# Fitting a nanobody to the helices and strand edge of an acylphosphatase

This site on Legionella pneumophila acylphosphatase posed a mixed chemical problem. Leucines and a tryptophan lay among charged side chains on two helices and a loop, beside a strand with exposed backbone groups. A nanobody (VHH) had to cover the greasy surface while accommodating its polar neighbours.

Target sequence: MTKELCMRCYISGRVQGVWFRASAKKLAEQLMISGWARNLADGRVEVFACGKEDKLEEFYTWLQKGPLNARVDVCTRENLPWEDYISFDVL

Starting nanobody: EVQLVESGGGLVQPGRSLTLSCAASGFTVSTAYMGWYRQAPGKQRELVAAIFLLLIEYADSVKGRFTISRDNAKNSIYLQMNSLRPEDTALYYCAKWPAGSGTGTATGGNVYWGQGTQVTVSS

Folding the sequences together gives this model.
Amino acid sequence: MTKELCMRCYISGRVQGVWFRASAKKLAEQLMISGWARNLADGRVEVFACGKEDKLEEFYTWLQKGPLNARVDVCTRENLPWEDYISFDVL
Amino acid sequence: EVQLVESGGGLVQPGRSLTLSCAASGFTVSTAYMGWYRQAPGKQRELVAAIFLLLIEYADSVKGRFTISRDNAKNSIYLQMNSLRPEDTALYYCAKWPAGSGTGTATGGNVYWGQGTQVTVSS
């Protein structure tokens, strides 16, 4: 019944070297979200997250702050059709 | 309207404990991203503990001594501070990060602050 979809988020600020991807993985597992997170060469973190719509909203709220030592300046979100992933991976 | 009211500060001897409380209104703490900051004289405000859903994090300087917790029935968060040291002396603030919107771009939002409660650790 609950709609399942994916989203792609680009996160900029002081977001690399602060355990962002590892923390994102921990929360994603708690929310039954699959996909991945990776560092980009320009200093951003890219997150591709798939799950139930209400859980993606909770995940998105967290992504806009990140872990304790992160500073998120901009977080963009694009909704995308559902895509099958087995787990949430740090790439 | 978001309001955060801190209480529980005071003067205590080194090695003792205090519990800070933050009563929230205008939103539900159970799904909010919240934390405790502190600011010592002449220092920048620093985040010492944060809680969101089942994620809890601490600054290295307080790990093992401080515990953040949430009571959804009282719409409050707490900071249990054990083994207090003089360097923990600061004005302590409860904070709430804004919730995300489901639209395309979010910029760093304004943090909501309480007025602060003073903790002084002195012999």
């Amino acid at each position: 019944m609950t709609k399942e979809l994916c989203m792609r988020c680009y996160i900029s600020g002081r977001v690399q070297g602060v355990w962002f991807r590892a923390s994102a993985k921990k929360l994603a597992e708690q929310l039954m979200i699959s996909g991945w997170a990776r560092n980009l060469a320009d200093g951003r973190v890219e997150v591709f997250a798939c799950g139930k719509e209400d859980k993606l909203e909770e995940f998105y709220t967290w992504l806009q702050k990140g872990p304790l030592n992160a500073r998120v300046d901009v977080c963009t979100r694009e909704n995308l059709p559902w895509e099958d992933y087995i787990s949430f991976d740090v790439l | 309207e978001v309001q955060l009211v801190e209480s529980g500060g005071g003067l205590v001897q080194p090695g003792r404990s205090l519990t800070l409380s933050c009563a929230a209104s205008g939103f539900t703490v159970s799904t909010a991203y919240m934390g405790w900051y502190r600011q010592a004289p002449g220092k920048q405000r620093e985040l010492v503990a944060a809680i969101f859903l089942l994620l809890i994090e601490y600054a290295d300087s307080v790990k093992g001594r401080f515990t953040i917790s949430r009571d959804n029935a009282k719409n409050s968060i707490y900071l249990q501070m054990n083994s207090l040291r003089p360097e923990d002396t600061a004005l302590y603030y409860c904070a709430k990060w804004p919730a995300g919107s489901g639209t395309g771009t979010a910029t760093g939002g304004n943090v909501y602050w309480g007025q602060g409660t003073q903790v002084t650790v002195s012999s």

All structures and effects on binding came from computation, and none was measured. Numbering runs sequentially along each chain and follows no antibody scheme. Each candidate was compared with the parent sequence, meaning the best design up to that point.

## Gly104→Glu

Gly104, in the binder's CDR3, made a backbone-to-backbone hydrogen bond with target Arg77. The predicted effect of glutamate was strongly negative, and the candidate could not be placed reliably on the target. Although an acid near arginine looks attractive, this pairing may have depended on glycine's small size or unusual backbone angles.

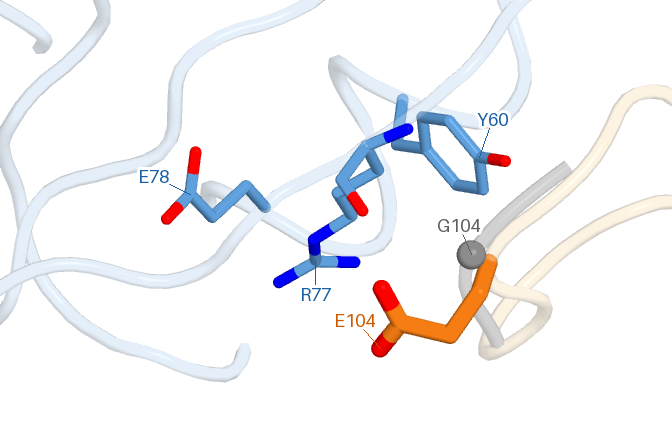
Gly104→Glu near target Tyr60, Arg77 and Glu78, with the old residue gray, the new one orange and the target blue. Throughout, dashed lines are the polar contacts of just the one model drawn; some don't hold up in repeat predictions, and the text doesn't count them.

## Trp97→Glu

CDR3's Trp97 lay against target Lys65. Changing it to glutamate had a large negative predicted effect, leaving no trustworthy model of the complex. The broad indole probably covered the lysine's hydrocarbon stem in a way that an opposite charge could not replace.

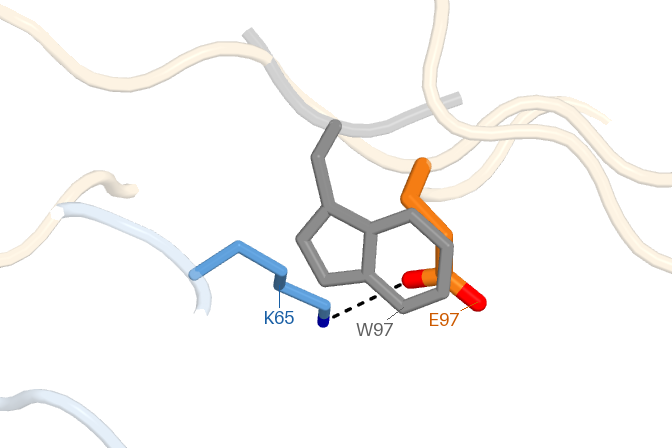
Trp97→Glu beside target Lys65.

## Thr105→Pro

Thr105 in CDR3 rested on target Thr76, between two binder residues that hydrogen-bonded to the target strand. With proline, the predicted effect was sharply negative. No dependable binding geometry emerged, plausibly because proline's ring restricted a backbone that needed to lie extended along the strand.

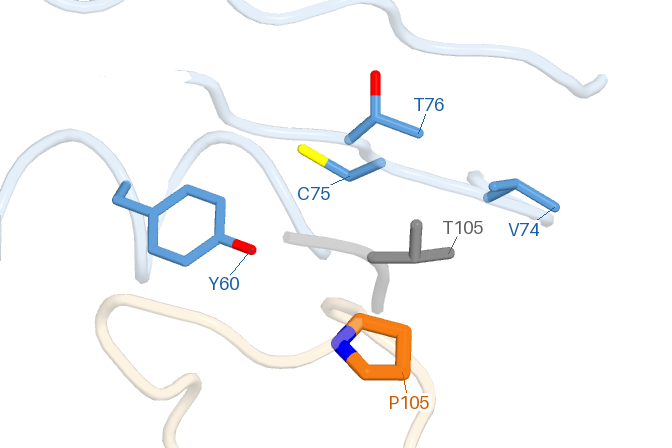
Thr105→Pro laid onto the parent's pose, with target Tyr60, Val74, Cys75 and Thr76.

## Phe52→Tyr

Phe52 in CDR2 sat among the target's helical residues Leu27, Glu58, Thr61 and Trp62. Tyrosine gave a positive predicted effect and was carried forward. It kept those contacts and added a hydrogen bond to the backbone of target Glu58, while binder Thr103 settled against target Arg77. Either addition might have helped, so the hydroxyl's own contribution was uncertain.

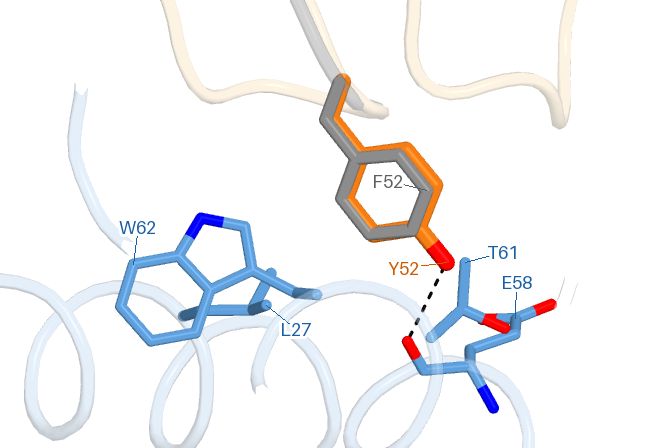
Phe52→Tyr among target Leu27, Glu58, Thr61 and Trp62.

## Gly108→Ala/Asn110→Phe

In CDR3, Gly108 paired its backbone with that of target Asp73, while Asn110 had no lasting contact. Together the changes had a positive predicted effect, and both entered the parent sequence. Ala108 kept the hydrogen bond, and Phe110 found no steady partner on the target. The contacts did not explain the gain, and neither change could be credited alone.

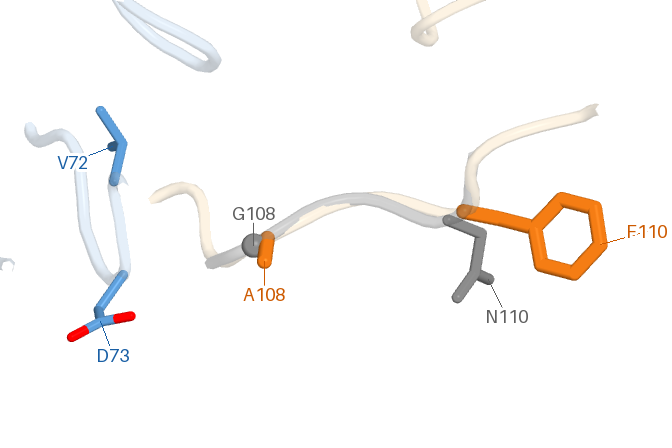
Gly108→Ala/Asn110→Phe with target Val72 and Asp73.

## Ser101→Thr

Ser101 in CDR3 only grazed target Glu57, Tyr60 and Gln64. The predicted effect of threonine was neutral, so serine stayed. The same faint contacts persisted, suggesting that the extra methyl found little to cover.

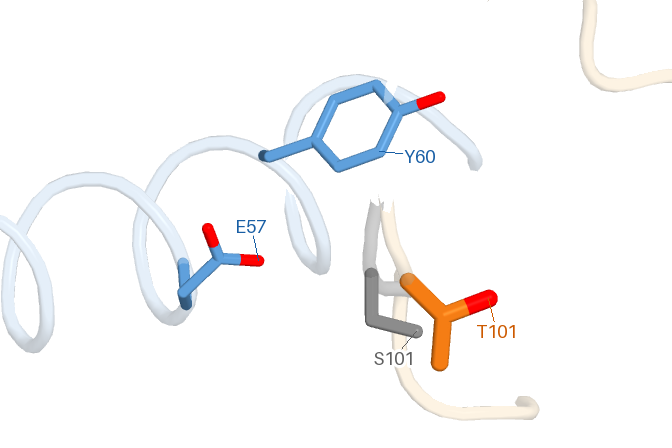
Ser101→Thr near target Glu57 and Tyr60.

## Thr103→Asp

CDR3's Thr103 now leaned on target Arg77 and Asn79. Aspartate's predicted effect was strongly negative. It held no stable contact, and binder Gly102 lost its backbone hydrogen bond to target Arg77. A compact, uncharged side chain apparently suited this spot better than a strongly hydrated carboxylate, even with arginine nearby.

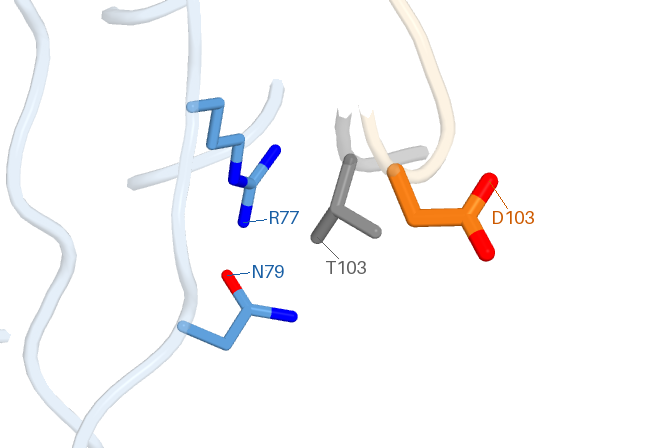
Thr103→Asp with target Arg77 and Asn79.

## Gly102→Leu

Gly102 in CDR3 reached target Arg77 through a backbone hydrogen bond. Introducing leucine produced a large negative predicted effect. The new side chain met target Glu57, but binder Thr103 came away from target Arg77 and Asn79. A side chain here probably reshaped the loop and pulled it off the strand.

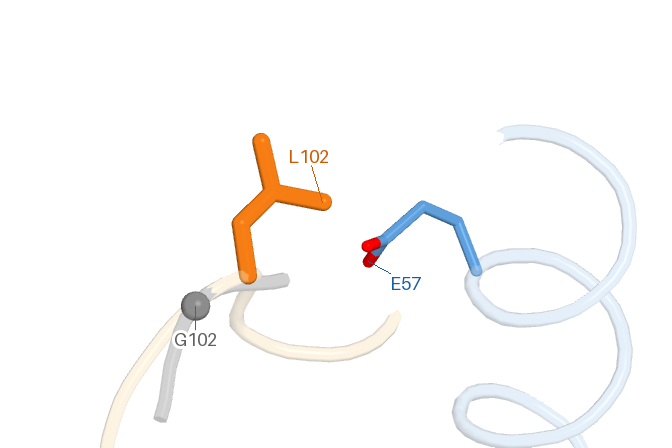
Gly102→Leu beside target Glu57.

## Tyr52→Phe

Binder Tyr52 contacted target Leu27, Glu58, Thr61 and Trp62 and hydrogen-bonded to the Glu58 backbone. Restoring phenylalanine had essentially no predicted effect, and the parent sequence kept tyrosine. The ring contacts survived without the hydrogen bond. Aromatic packing therefore seemed the main job of this position, with tyrosine's earlier advantage perhaps depending on the CDR3 sequence, which had since changed.

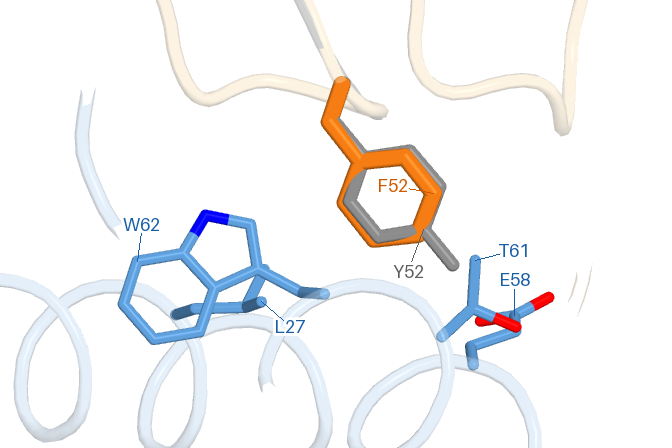
Tyr52→Phe among target Leu27, Glu58, Thr61 and Trp62.

## Leu54→Asn

Leu54 in CDR2 lay against target Gln30. Asparagine was neutral in its predicted effect and was not adopted. A hydrogen bond from its backbone to target Gln30 replaced the packing, which may have been an even trade.

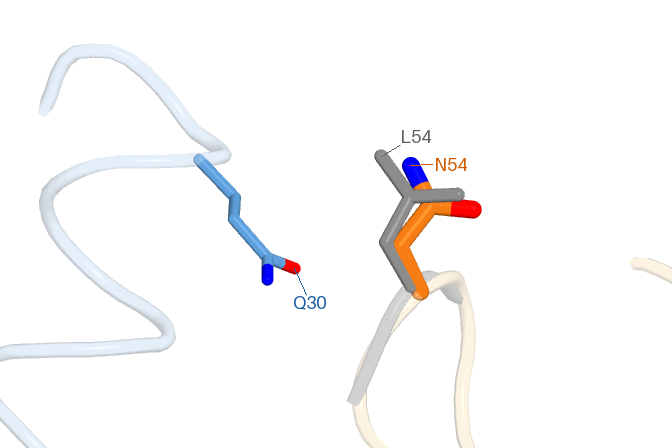
Leu54→Asn beside target Gln30.

## Glu57→Gly

The binder's own Glu57, in CDR2, rested on target Pro67 and Leu68 and hydrogen-bonded to the Leu68 backbone. For glycine, the predicted effect was negative. Only a glancing contact with target Leu68 remained. Lost packing and hydrogen bonding were likely causes, although glycine could also have loosened the binder's backbone.

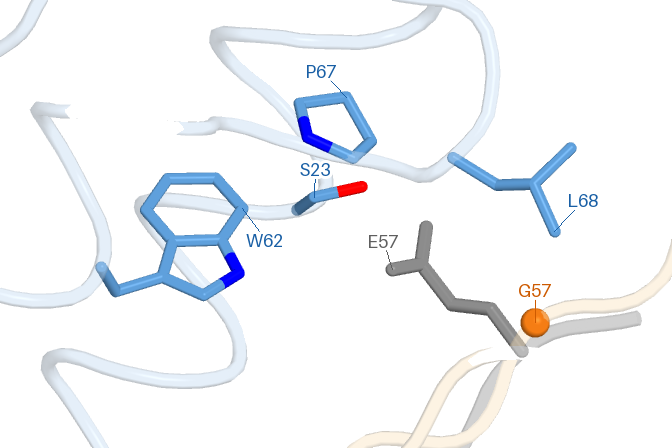
Binder Glu57→Gly with target Ser23, Trp62, Pro67 and Leu68.

## Ala50→Val

Ala50 in CDR2 scarcely reached target Leu68. The predicted effect of valine was positive, and this candidate became the parent sequence. Val50 packed against that leucine, its two extra carbons probably filling a hydrophobic gap. The gain came despite the loss of two hydrogen bonds, from binder Tyr33 to target Trp62 and from the binder's Gly102 backbone to target Arg77.

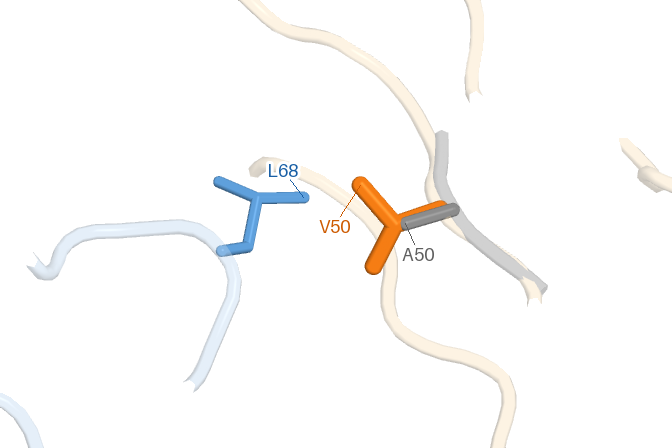
Ala50→Val beside target Leu68.

## Ser101→Thr with Val50 present

In the updated parent sequence, binder Ser101 brushed target Glu57 and Tyr60. Threonine again made no appreciable difference to predicted binding and was left out. It added a faint contact with target Gln64, and binder Gly102 regained its hydrogen bond to target Arg77, suggesting that this bond counted for little.

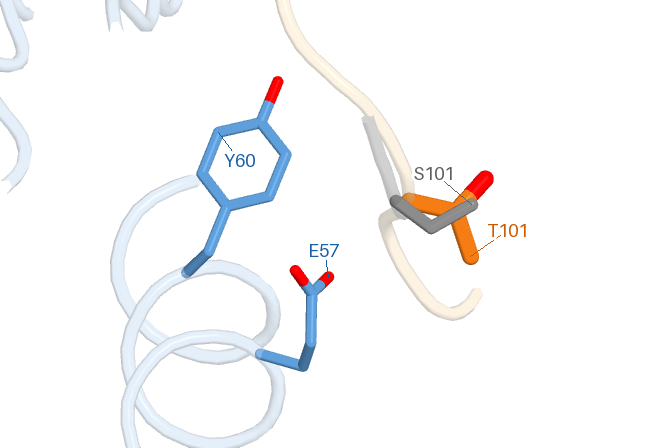
Ser101→Thr with target Glu57 and Tyr60.

## Tyr58→Leu/Thr107→Phe

Tyr58 in CDR2 lightly touched target Leu68, and Thr107 in CDR3 skimmed target Asp73 and Val74. The pair's predicted effect was negative. Leu58 remained marginal, while Phe107 packed against target Gln64 and Lys65, and the binder's Ser101 backbone bonded to that glutamine. However, binder Thr103 lost its packing on target Arg77 and Asn79, and binder Gly104 lost its backbone pairing. The weakened hold on the strand probably outweighed the new contacts, though neither change was tested alone.

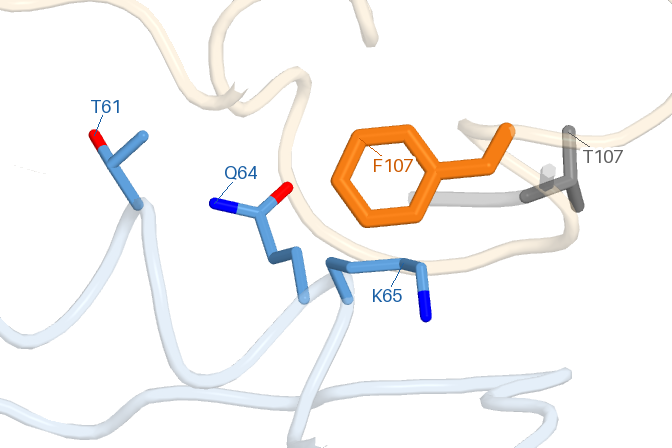
Thr107→Phe with target Thr61, Gln64 and Lys65, the old binder laid onto the new pose.

## Gly102→Asp

By now binder Gly102 made only slight contact with target Glu57, Tyr60 and Arg77. Changing it to aspartate had a strongly negative predicted effect. Asp102 found no stable partner, and binder Thr103 again left target Arg77 and Asn79. Since leucine and aspartate caused similar damage, the loop probably needed glycine's conformational freedom.

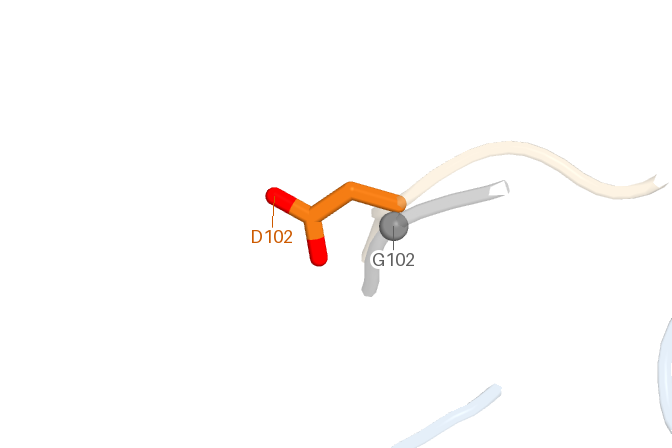
Gly102→Asp, with no target residue near enough to be drawn.

## Leu54→Asn/Glu57→Leu

Binder Leu54 contacted target Gln30, while binder Glu57 lay on target Pro67 and Leu68 and bonded to the latter's backbone. The combined predicted effect was severely negative, with no reliable pose to inspect. Asn54 alone had been tolerated in an earlier parent, so suspicion fell on Leu57, whose side chain cannot hydrogen-bond. A joint effect remained possible.

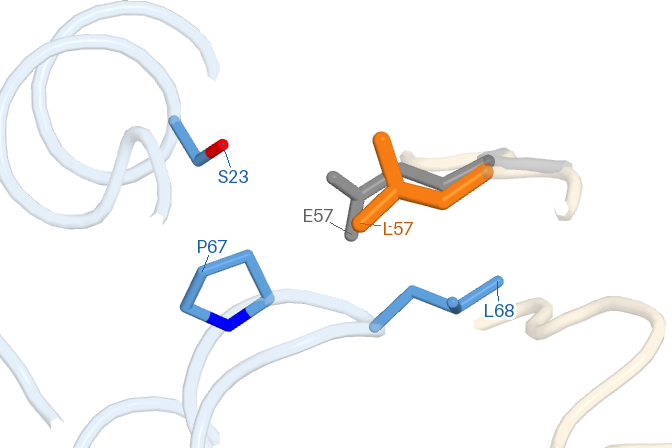
Binder Glu57→Leu laid onto the parent's pose, with target Ser23, Pro67 and Leu68.

## Val111→Ala

Val111 in CDR3 had no persistent contact with the target. Trimming it to alanine gave a neutral predicted effect, and valine was retained. Ala111 also stayed off the interface, and new packing between binder Ala108 and target Asp73 brought no evident benefit.

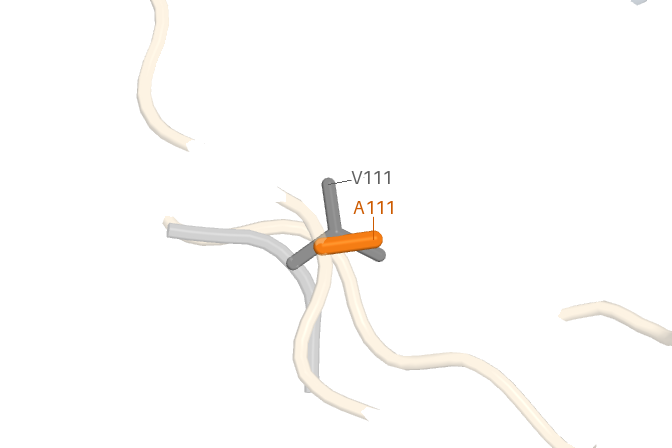
Val111→Ala, with no target residue within drawing distance.

## Leu54→His

Histidine replaced CDR2's Leu54, which rested on target Gln30. The predicted effect was negligible, so leucine stayed. His54 only grazed the glutamine, which, along with the asparagine result, suggested that this packing contributed little.

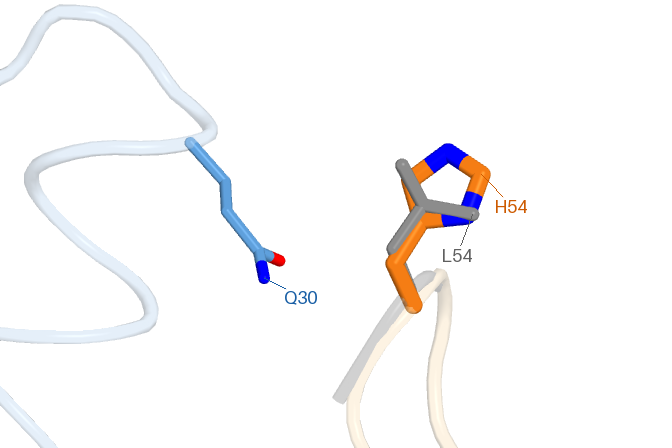
Leu54→His beside target Gln30.

## Thr103→Leu

Binder Thr103 sat against target Arg77 and Asn79. A large negative predicted effect followed its replacement with leucine, which kept just a weak touch on the arginine. Neither leucine nor aspartate has threonine's beta branch or hydroxyl, so one of those features may have maintained the local fit.

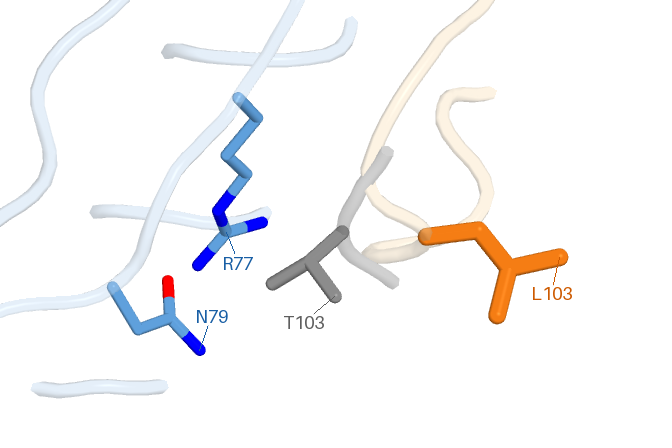
Thr103→Leu with target Arg77 and Asn79.

## Ala50→Val/Phe52→Tyr/Gly108→Ala/Asn110→Phe

The best design carried these four changes. Relative to the starting nanobody, their predicted effect was strongly positive, and the interface was modelled with confidence.

Final sequence: EVQLVESGGGLVQPGRSLTLSCAASGFTVSTAYMGWYRQAPGKQRELVAVIYLLLIEYADSVKGRFTISRDNAKNSIYLQMNSLRPEDTALYYCAKWPAGSGTGTATAGFVYWGQGTQVTVSS

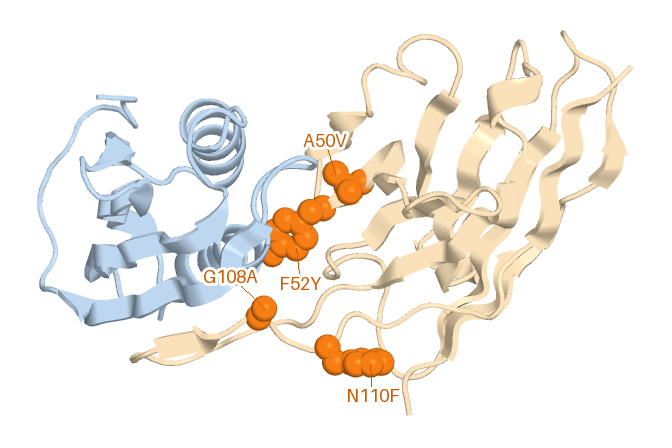
The whole final complex, with the target pale blue, the binder pale orange and the side chains that differ from the start as orange spheres.

## What this target wants from a binder

Against the target's helices, the predictions favored an aromatic ring at binder position 52, either tyrosine or phenylalanine, and tryptophan at 97 over target Lys65. Binder Tyr33, Leu53 and Leu55 also packed on the helices but were never varied. Around target Leu68, the preference was for valine at binder position 50 and a glutamate at 57 that could both pack and accept a backbone hydrogen bond.

Along the target's strand, the predictions favored preserving the shape of CDR3. Binder Gly104, Ala106 and Ala108 paired their backbones with target Arg77, Cys75 and Asp73, supported by glycine at binder position 102 and threonines at 103 and 105. Ala108 and Phe110 were favored as a pair, while binder positions 54, 101 and 111 tolerated the single changes tried.

The predictions argued against side chains at binder positions 102 and 104, aspartate or leucine at 103, proline at 105, and glycine or probably leucine at 57. Acids introduced near target Lys65 or Arg77 consistently fared badly, and new hydrophobic contacts did not compensate when CDR3 lost its hold on the strand.